Substitutions in a helical minibinder against a gp6-like connector protein

This site asks a binder to cover a chemically mixed surface. Exposed β-strands place small and nonpolar side chains beside long charged ones, so a partner has to bury the former while leaving the latter paired or in water. The target is a phage gp6-like head-tail connector protein from Jannaschia, possibly a single domain of it, and the binder has 64 residues. All structures and outcomes here are model predictions, and none has been checked at the bench.

Target sequence: MAMKLQRSEGIADEALPVAQLAAQMRLAETYDIVPGQSERLRLRLRAAISSIEARLGKVLIAREVVVAGLTGVGQEIPLPIAPVAEVLGAELTMRSGPRALGPVTLRSDPHRPVALLSEAVGEGLPLTMTLRAGYGTWNAVPDALQQAVLLMAETLDAGDMAVGVQIDALLAPFRGLRLGGMG

Starting binder: SREYRRERERIEDEALDAYIEIQNEAFDAGGLSPEQTERAWVLAYDRAAGRDVDPQAILDEVNQ

The predicted pose of the binder on its target:
């Protein structure tokens, strides 16, 4: 059974590339004096990041996420998002109450990371995992994805078909294969 | 059989979606207790399997 993204931590205001978006949009260096301007730019960035993350099954700016699913027959648990830097914890839902699992080994992969449980736990049990996911700070996000975010954030209101094609081209190297529901 | 496996996977997938939604909606109100969490899973599974139950009822308990 595949894990699903349940919840992700919010991105702190200072982690967003507001100045970079402002420069892309050719705003004055004093753009932040205009009432509400910084908040509007942050809203654009959050929307663009959220959209791209959803399309790719990726987390761009590093933060905590919770994923949920059901245990299978083995100890390998494919993760529904990438990249993952760390498994912070894993917990089973049982009639006797929650059971924290022992250390989980992470098999890193740019597209298809896997969590390796330290013990067999039985099939069909609800499992949640807290992960540290993402490339790092904004500057660690791959250049093509940075460009896609900025372009989408700049043009959110415009509906420009040519821009949409450009964004799709920037995203293409980061899409996973879709065979039997794999991302 | 393949038909049975596909139906079980459909039920589990639908149940997991409902379970995640309930947990996320409860999060801002302090989350589910362990007993509520187990019940939420059972109810979500039962509804996905076609039983006449309402897993959303747990949210009423949390929001009181």
């Amino acid at each position: 059974m595949a894990m699903k993204l349940q919840r992700s931590e919010g991105i702190a205001d200072e982690a967003l590339p507001v100045a970079q978006l402002a420069a892309q949009m050719r705003l004055a260096e004093t753009y932040d004096i205009v009432p509400g301007q910084s908040e509007r730019l942050r809203l654009r960035l959050r929307a663009a990041i959220s959209s791209i993350e959803a399309r790719l099954g990726k987390v761009l700016i590093a933060r905590e996420v919770v994923v949920a699913g059901l245990t299978g027959v083995g100890q390998e648990i494919p993760l529904p998002i990438a990249p993952v830097a760390e498994v912070l914890g894993a917990e089973l839902t049982m009639r006797s109450g929650p059971r924290a699992l022992g250390p989980v080994t992470l098999r890193s992969d740019p597209h298809r990371p896997v969590a390796l449980l330290s013990e067999a736990v039985g099939e069909g049990l609800p499992l949640t995992m807290t992960l540290r996911a993402g490339y790092g700070t904004w500057n660690a996000v791959p250049d093509a994805l940075q460009q896609a975010v900025l372009l989408m954030a700049e043009t959110l209101d415009a509906g420009d078909m040519a821009v949409g094609v450009q964004i799709d081209a920037l995203l293409a190297p980061f899409r996973g294969l879709r065979l039997g529901g794999m991302g | 059989s393949r038909e049975y496996r596909r139906e079980r996977e459909r039920i589990e997938d639908e149940a997991l979606d409902a379970y995640i939604e309930i947990q996320n909606e409860a999060f801002d109100a302090g989350g589910l207790s362990p007993e509520q969490t187990e019940r939420a899973w059972v109810l979500a599974y039962d509804r996905a399997a076609g039983r006449d139950v309402d897993p959303q009822a747990i949210l009423d308990e949390v929001n009181q």

In the starting model, the binder's first helix lays E12, L16, Y19 and I20 over a target patch made of M1, K4, Q6, A68, G69, L70 and P126. Binder D13 and D17 form salt bridges with target K4, and binder R8 forms one with target E123. Further along, N24 and F27 meet the target's Q6 and R7. From the second helix, P34 rests on target P98, E38 pairs with target R95, and W41 covers target L70 and P126.

1. N24D with F27I underperforms the starting design by a wide margin in silico. In the starting binder, N24 hydrogen-bonds to the backbone of target Q6 and to R7, while F27 lies against R7. Aspartate lacks the amide's hydrogen-bond donor, and isoleucine has no flat face to offer arginine. Either loss could matter, but the mutant has no reliable bound model to show which. The starting design stays.

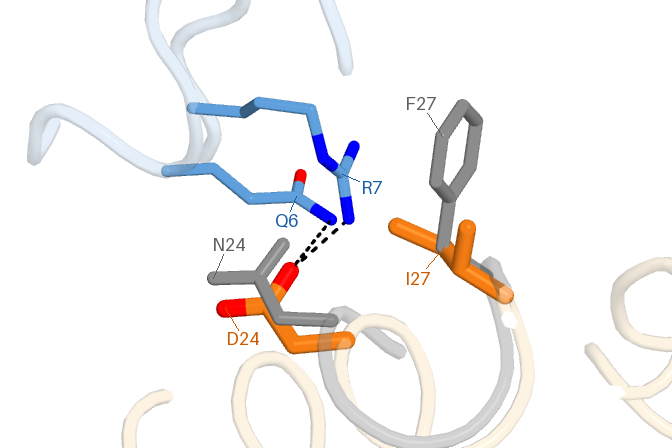
N24D and F27I beside target Q6 and R7, with old side chains in gray, new ones in orange and target residues in blue. In every panel, a dashed line is a polar contact in that particular model; the description keeps to bonds found in a majority of the models.

2. L16K with N24M is predicted to weaken binding sharply. Binder L16 sits mid-interface on target K4, A68 and G69, where a lysine would bring positive charge to a largely nonpolar spot beside another lysine. Methionine also gives up the side-chain hydrogen bonds of N24. Both explanations are inferences, since the mutant cannot be placed on the target with confidence, and it is set aside.

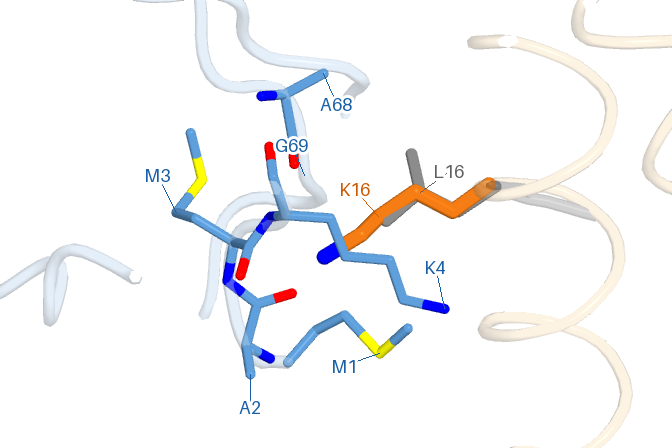
L16K, laid onto the earlier design's pose, near target M1, K4, A68 and G69.

3. I20M with N24Y gives a much poorer predicted binder. Binder I20 fits against target K4, Q6 and A68 with a compact, branched side chain, whereas methionine is longer and more flexible. Tyrosine, one helical turn on, puts a large ring where a small amide meets the target backbone. No dependable pose emerges, and neither substitution is kept.

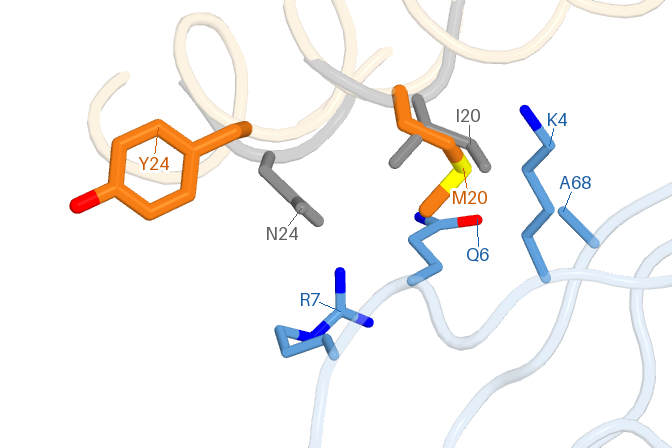
I20M and N24Y, laid onto the earlier design's pose, with target K4, Q6, R7 and A68.

4. The pair R8N and F27D is predicted to be very harmful. These positions flank the contact stripe of the first helix. Asparagine cannot reproduce the salt bridge from binder R8 to target E123, and aspartate removes the ring that rests on target R7. An acid near arginine looks attractive on paper, but this mutant has no convincing bound arrangement and is dropped.

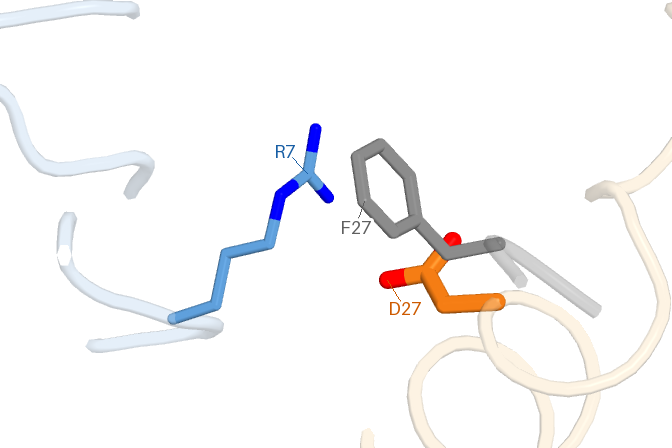
F27D next to target R7.

5. F27R alone underperforms in silico. The binder's neutral ring against target R7 becomes a second positive side chain, and the pose turns uncertain. Charge repulsion, lost ring packing or both may be responsible. With only one position changed, the result can be assigned to residue 27, and the starting design remains the best so far.

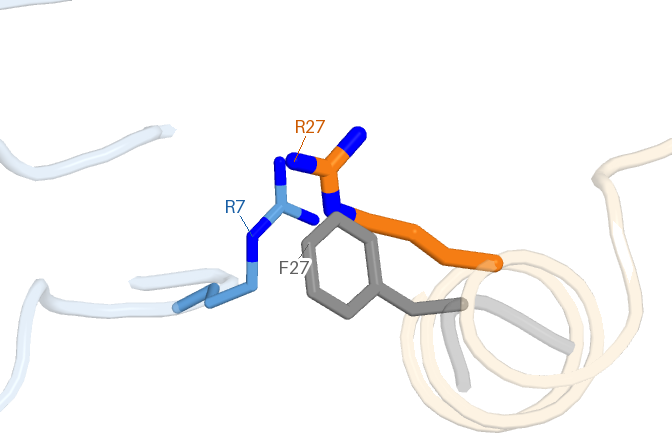
F27R next to target R7.

6. I20D with F27Y is a far poorer predicted binder. Aspartate puts a charge where binder I20 packs on target K4, Q6 and A68, and stripping water from a carboxylate is costly. Tyrosine keeps the ring at position 27 and adds only a hydroxyl. I20D is therefore the likelier cause, although no trustworthy complex is available to confirm it. The pair is not kept.

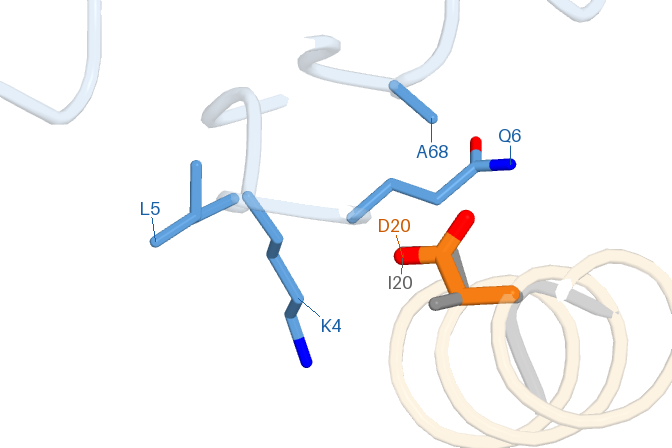
I20D, laid onto the earlier design's pose, among target K4, L5, Q6 and A68.

7. L16F with I20M underperforms heavily in silico and is discarded. Both binder positions stay hydrophobic, yet the model no longer settles on a pose. The original leucine and isoleucine lie side by side over target K4 and A68, so this patch may depend on shape as well as nonpolar character. The two effects cannot be separated.

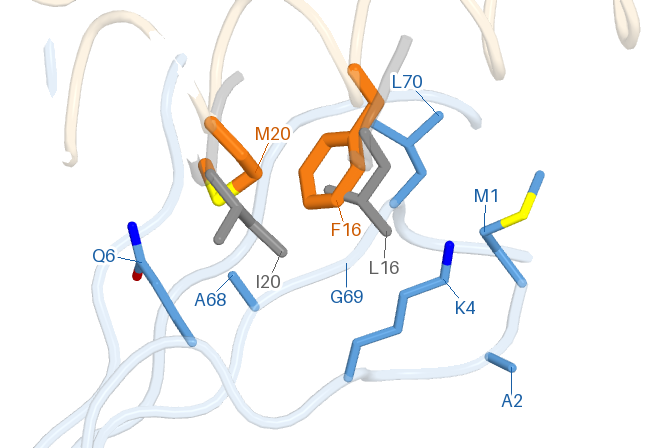
L16F and I20M facing target K4, Q6, A68, G69 and L70.

8. L16E on its own is predicted to weaken binding greatly. Target K4 is close enough to suggest a salt bridge, but binder L16 also covers target A68 and G69, which offer a carboxylate no compensating charge. The bound model becomes unreliable. Together with the lysine and phenylalanine mutants, this suggests a need for a medium-sized aliphatic residue, and leucine stays.

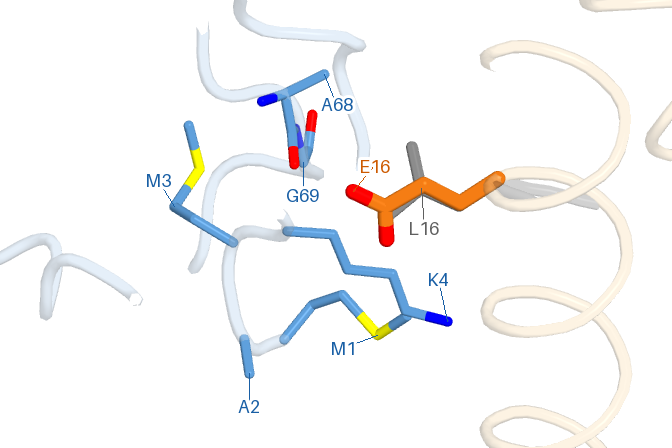
L16E, laid onto the earlier design's pose, near target M1, K4, A68 and G69.

9. E12D with F27Y outperforms the starting design in silico. The shorter acid still lies on target M1 and L70, and the tyrosine still lies on target R7. Elsewhere, binder Q23 gains packing on target Q6 and W41 on target T93. Binder Y19 loses its hydrogen bond to T93, I20 its contact with A68, and N24 its packing on Q6. This reshuffling does not clearly explain the gain, and neither substitution can claim it alone. Both are carried forward in the new best design so far.

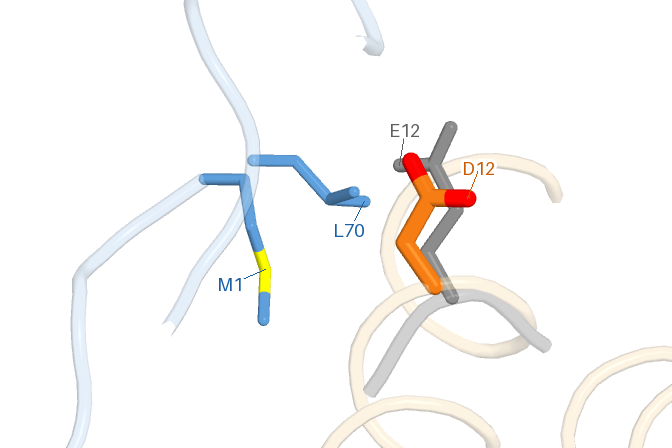
E12D against target M1 and L70.

10. Y19W with E38Y is predicted to strengthen binding substantially. In the best design so far, binder Y19 rests on target A68, whereas the larger tryptophan spreads over target T93, P126 and T128. On the second helix, E38 packs on target T93 and R95; tyrosine keeps those contacts, adds M94 and hydrogen-bonds to R95. Binder I20 regains target A68, while W41 leaves T93. The two broad rings plausibly bury more of the surface around T93, though their separate shares are unknown. This mutant becomes the best design so far.

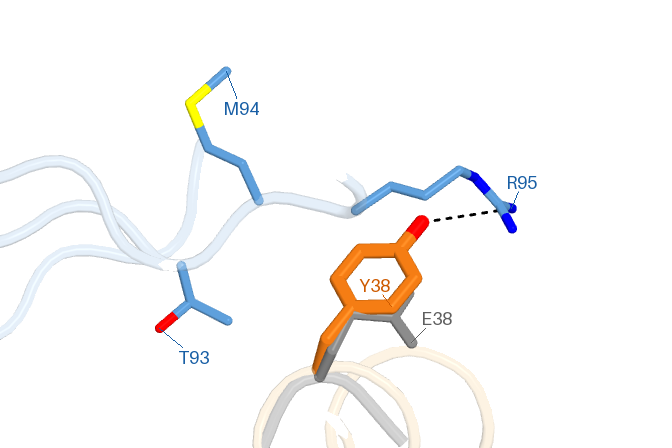
E38Y against target T93, M94 and R95.

11. D28W with Y38Q is a poorer predicted binder. Position 28 is in a binder loop and makes no lasting target contact as either residue. Glutamine at 38 still reaches target T93 and R95 but loses M94 and the hydrogen bond to R95. That smaller footprint is the visible difference, although an exposed tryptophan could carry its own cost. Neither change is adopted.

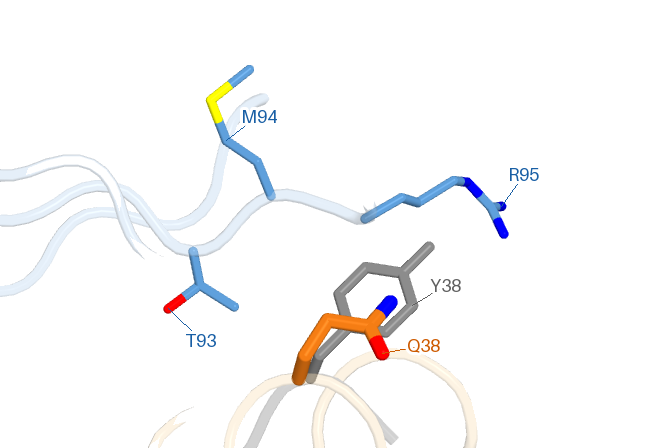
Y38Q beside target T93, M94 and R95.

12. T37V is predicted to be harmless, with no clear benefit. This second-helix residue only grazes target T93, before and after. Exchanging a hydroxyl for a methyl keeps the shape and probably buries little extra surface at the rim of the interface. The best design so far keeps its threonine.

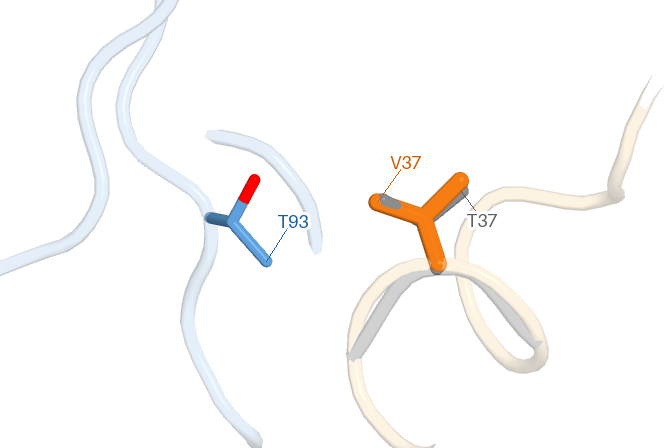
T37V near target T93.

13. D12F with Y38Q underperforms severely in silico. Binder D12 contacts target L70 in the current model, and phenylalanine reaches both L70 and M1. Binder N24 also picks up a hydrogen bond to target R7. Glutamine at 38 again loses target M94 and the hydrogen bond to R95. The drop exceeds that of mutant 11, hinting that a bulky ring at 12 is unwelcome, but the contacts do not show why. The mutant is set aside.

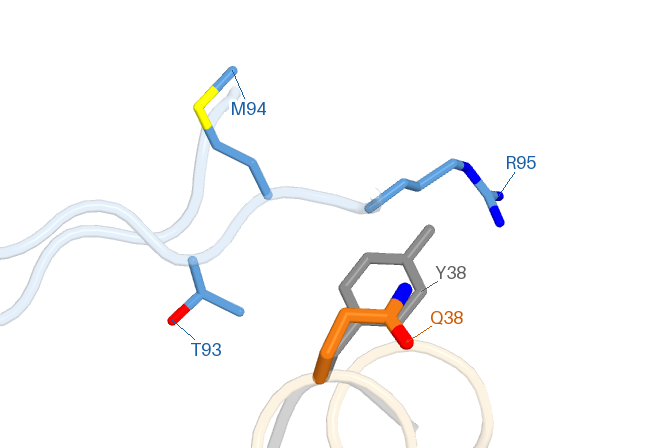
Y38Q with target T93, M94 and R95.

14. A49K is predicted to be helpful. Neither alanine nor lysine at this second-helix position holds a contact with the target, so the interface offers no direct explanation. An effect on the binder's own helices or on its overall charge, which is negative, is possible. K49 joins the best design so far.

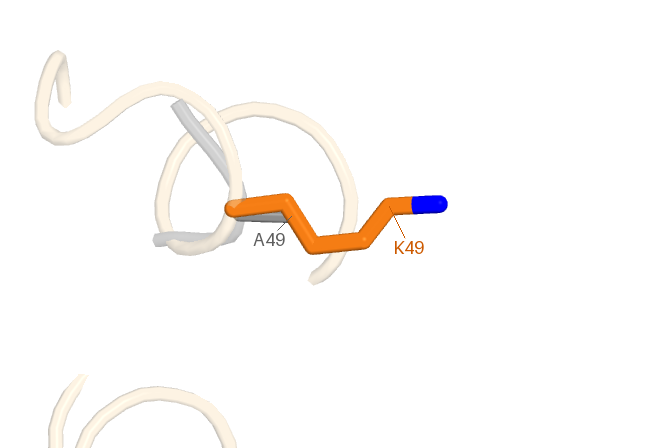
A49K, with no target residue close enough to be drawn.

15. D17N with T37Y is predicted to weaken binding markedly. The binder shifts on the target: position 17 trades its salt bridge with target K4 for a hydrogen bond to R7, and position 37 goes from brushing target T93 to brushing S51. Binder L16 loses target M1, and Y38 loses target T93. The missing charge may loosen an anchor, or the large ring may force the move. Both substitutions are left out.

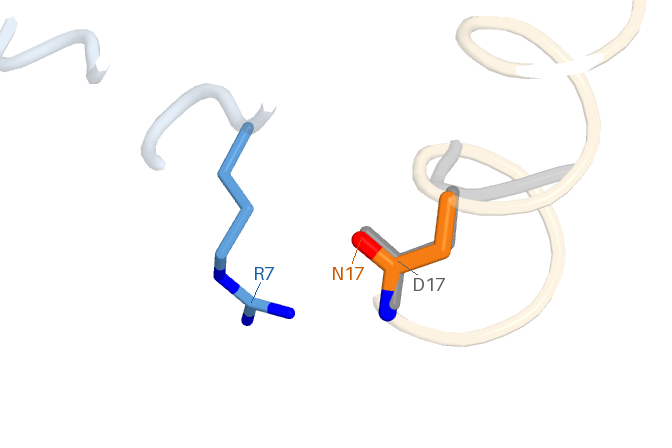
D17N and target R7, with the old binder laid onto the new pose.

16. D13N with I20A yields a poorer predicted binder. Asparagine gives up the salt bridge to target K4 and merely skims M1. Alanine keeps target Q6 but is too short to reach K4 and A68. Binder L16 also loses target M1, and new packing of W19 on target T128 and Q23 on target Q6 does not make up the difference. Both changes thin the contacts around K4, a plausible shared cause, and neither is kept.

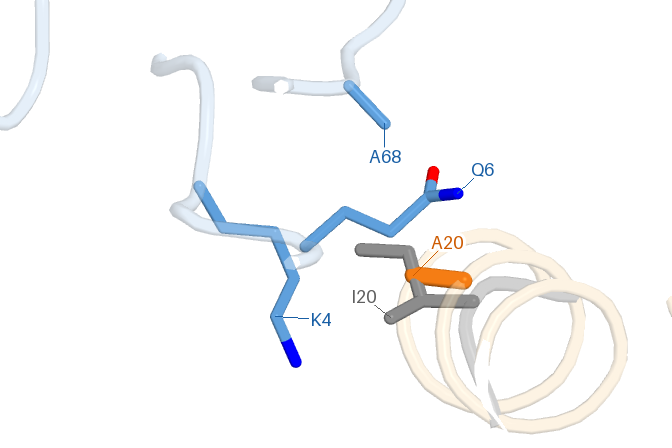
I20A facing target K4, Q6 and A68.

17. R8D with Y38Q underperforms in silico. Reversing the charge at binder position 8 removes the salt bridge with target E123 and leaves no steady contact in its place. Glutamine at 38 once more falls short of target M94, while binder W19 gains target T128. Either loss could account for the decline, and the best design so far is unchanged.

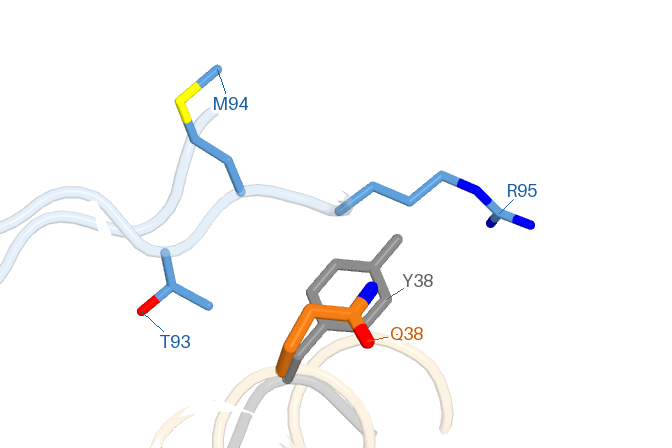
Y38Q alongside target T93, M94 and R95.

The best design overall is mutant 14, which carries E12D, Y19W, F27Y, E38Y and A49K. It is a far better predicted binder than the starting design, and its interface is modelled with confidence.

Final binder: SREYRRERERIDDEALDAWIEIQNEAYDAGGLSPEQTYRAWVLAYDRAKGRDVDPQAILDEVNQ

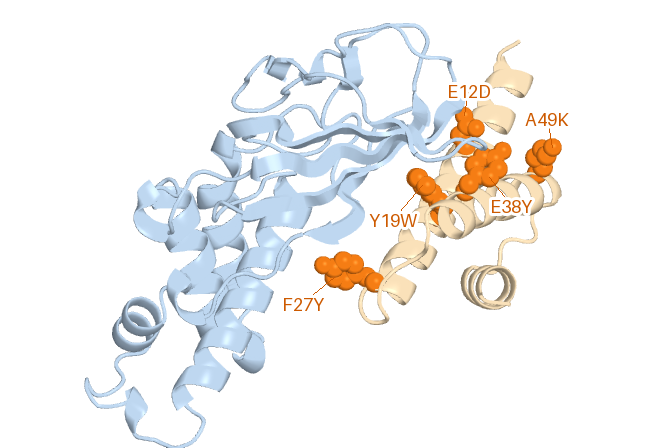
The final complex, with the target in pale blue, the binder in pale orange and side chains that differ from the start as orange spheres.

The predictions favor an aliphatic center on the binder, with L16 and I20 covering target K4, A68 and G69. Around it they favor acids at 13 and 17 for target K4, arginine at 8 for target E123, a short acid at 12, and asparagine at 24 for the backbone of target Q6. They also favor aromatic rings at 27 against target R7, at 19 over T93 and P126, and at 38 over T93, M94 and R95. Binder P34 and W41 complete the modelled interface but were never varied, and K49 helps without a steady target contact.

The models argue against charge or altered shape at 16 and 20, replacing the amide at 24, neutralizing the acids beside target K4, and giving up the rings at 27 or 38. Most of these preferences come from paired substitutions and are correspondingly tentative. The most direct warnings are against glutamate at 16 and arginine at 27, each of which is predicted to weaken binding by itself.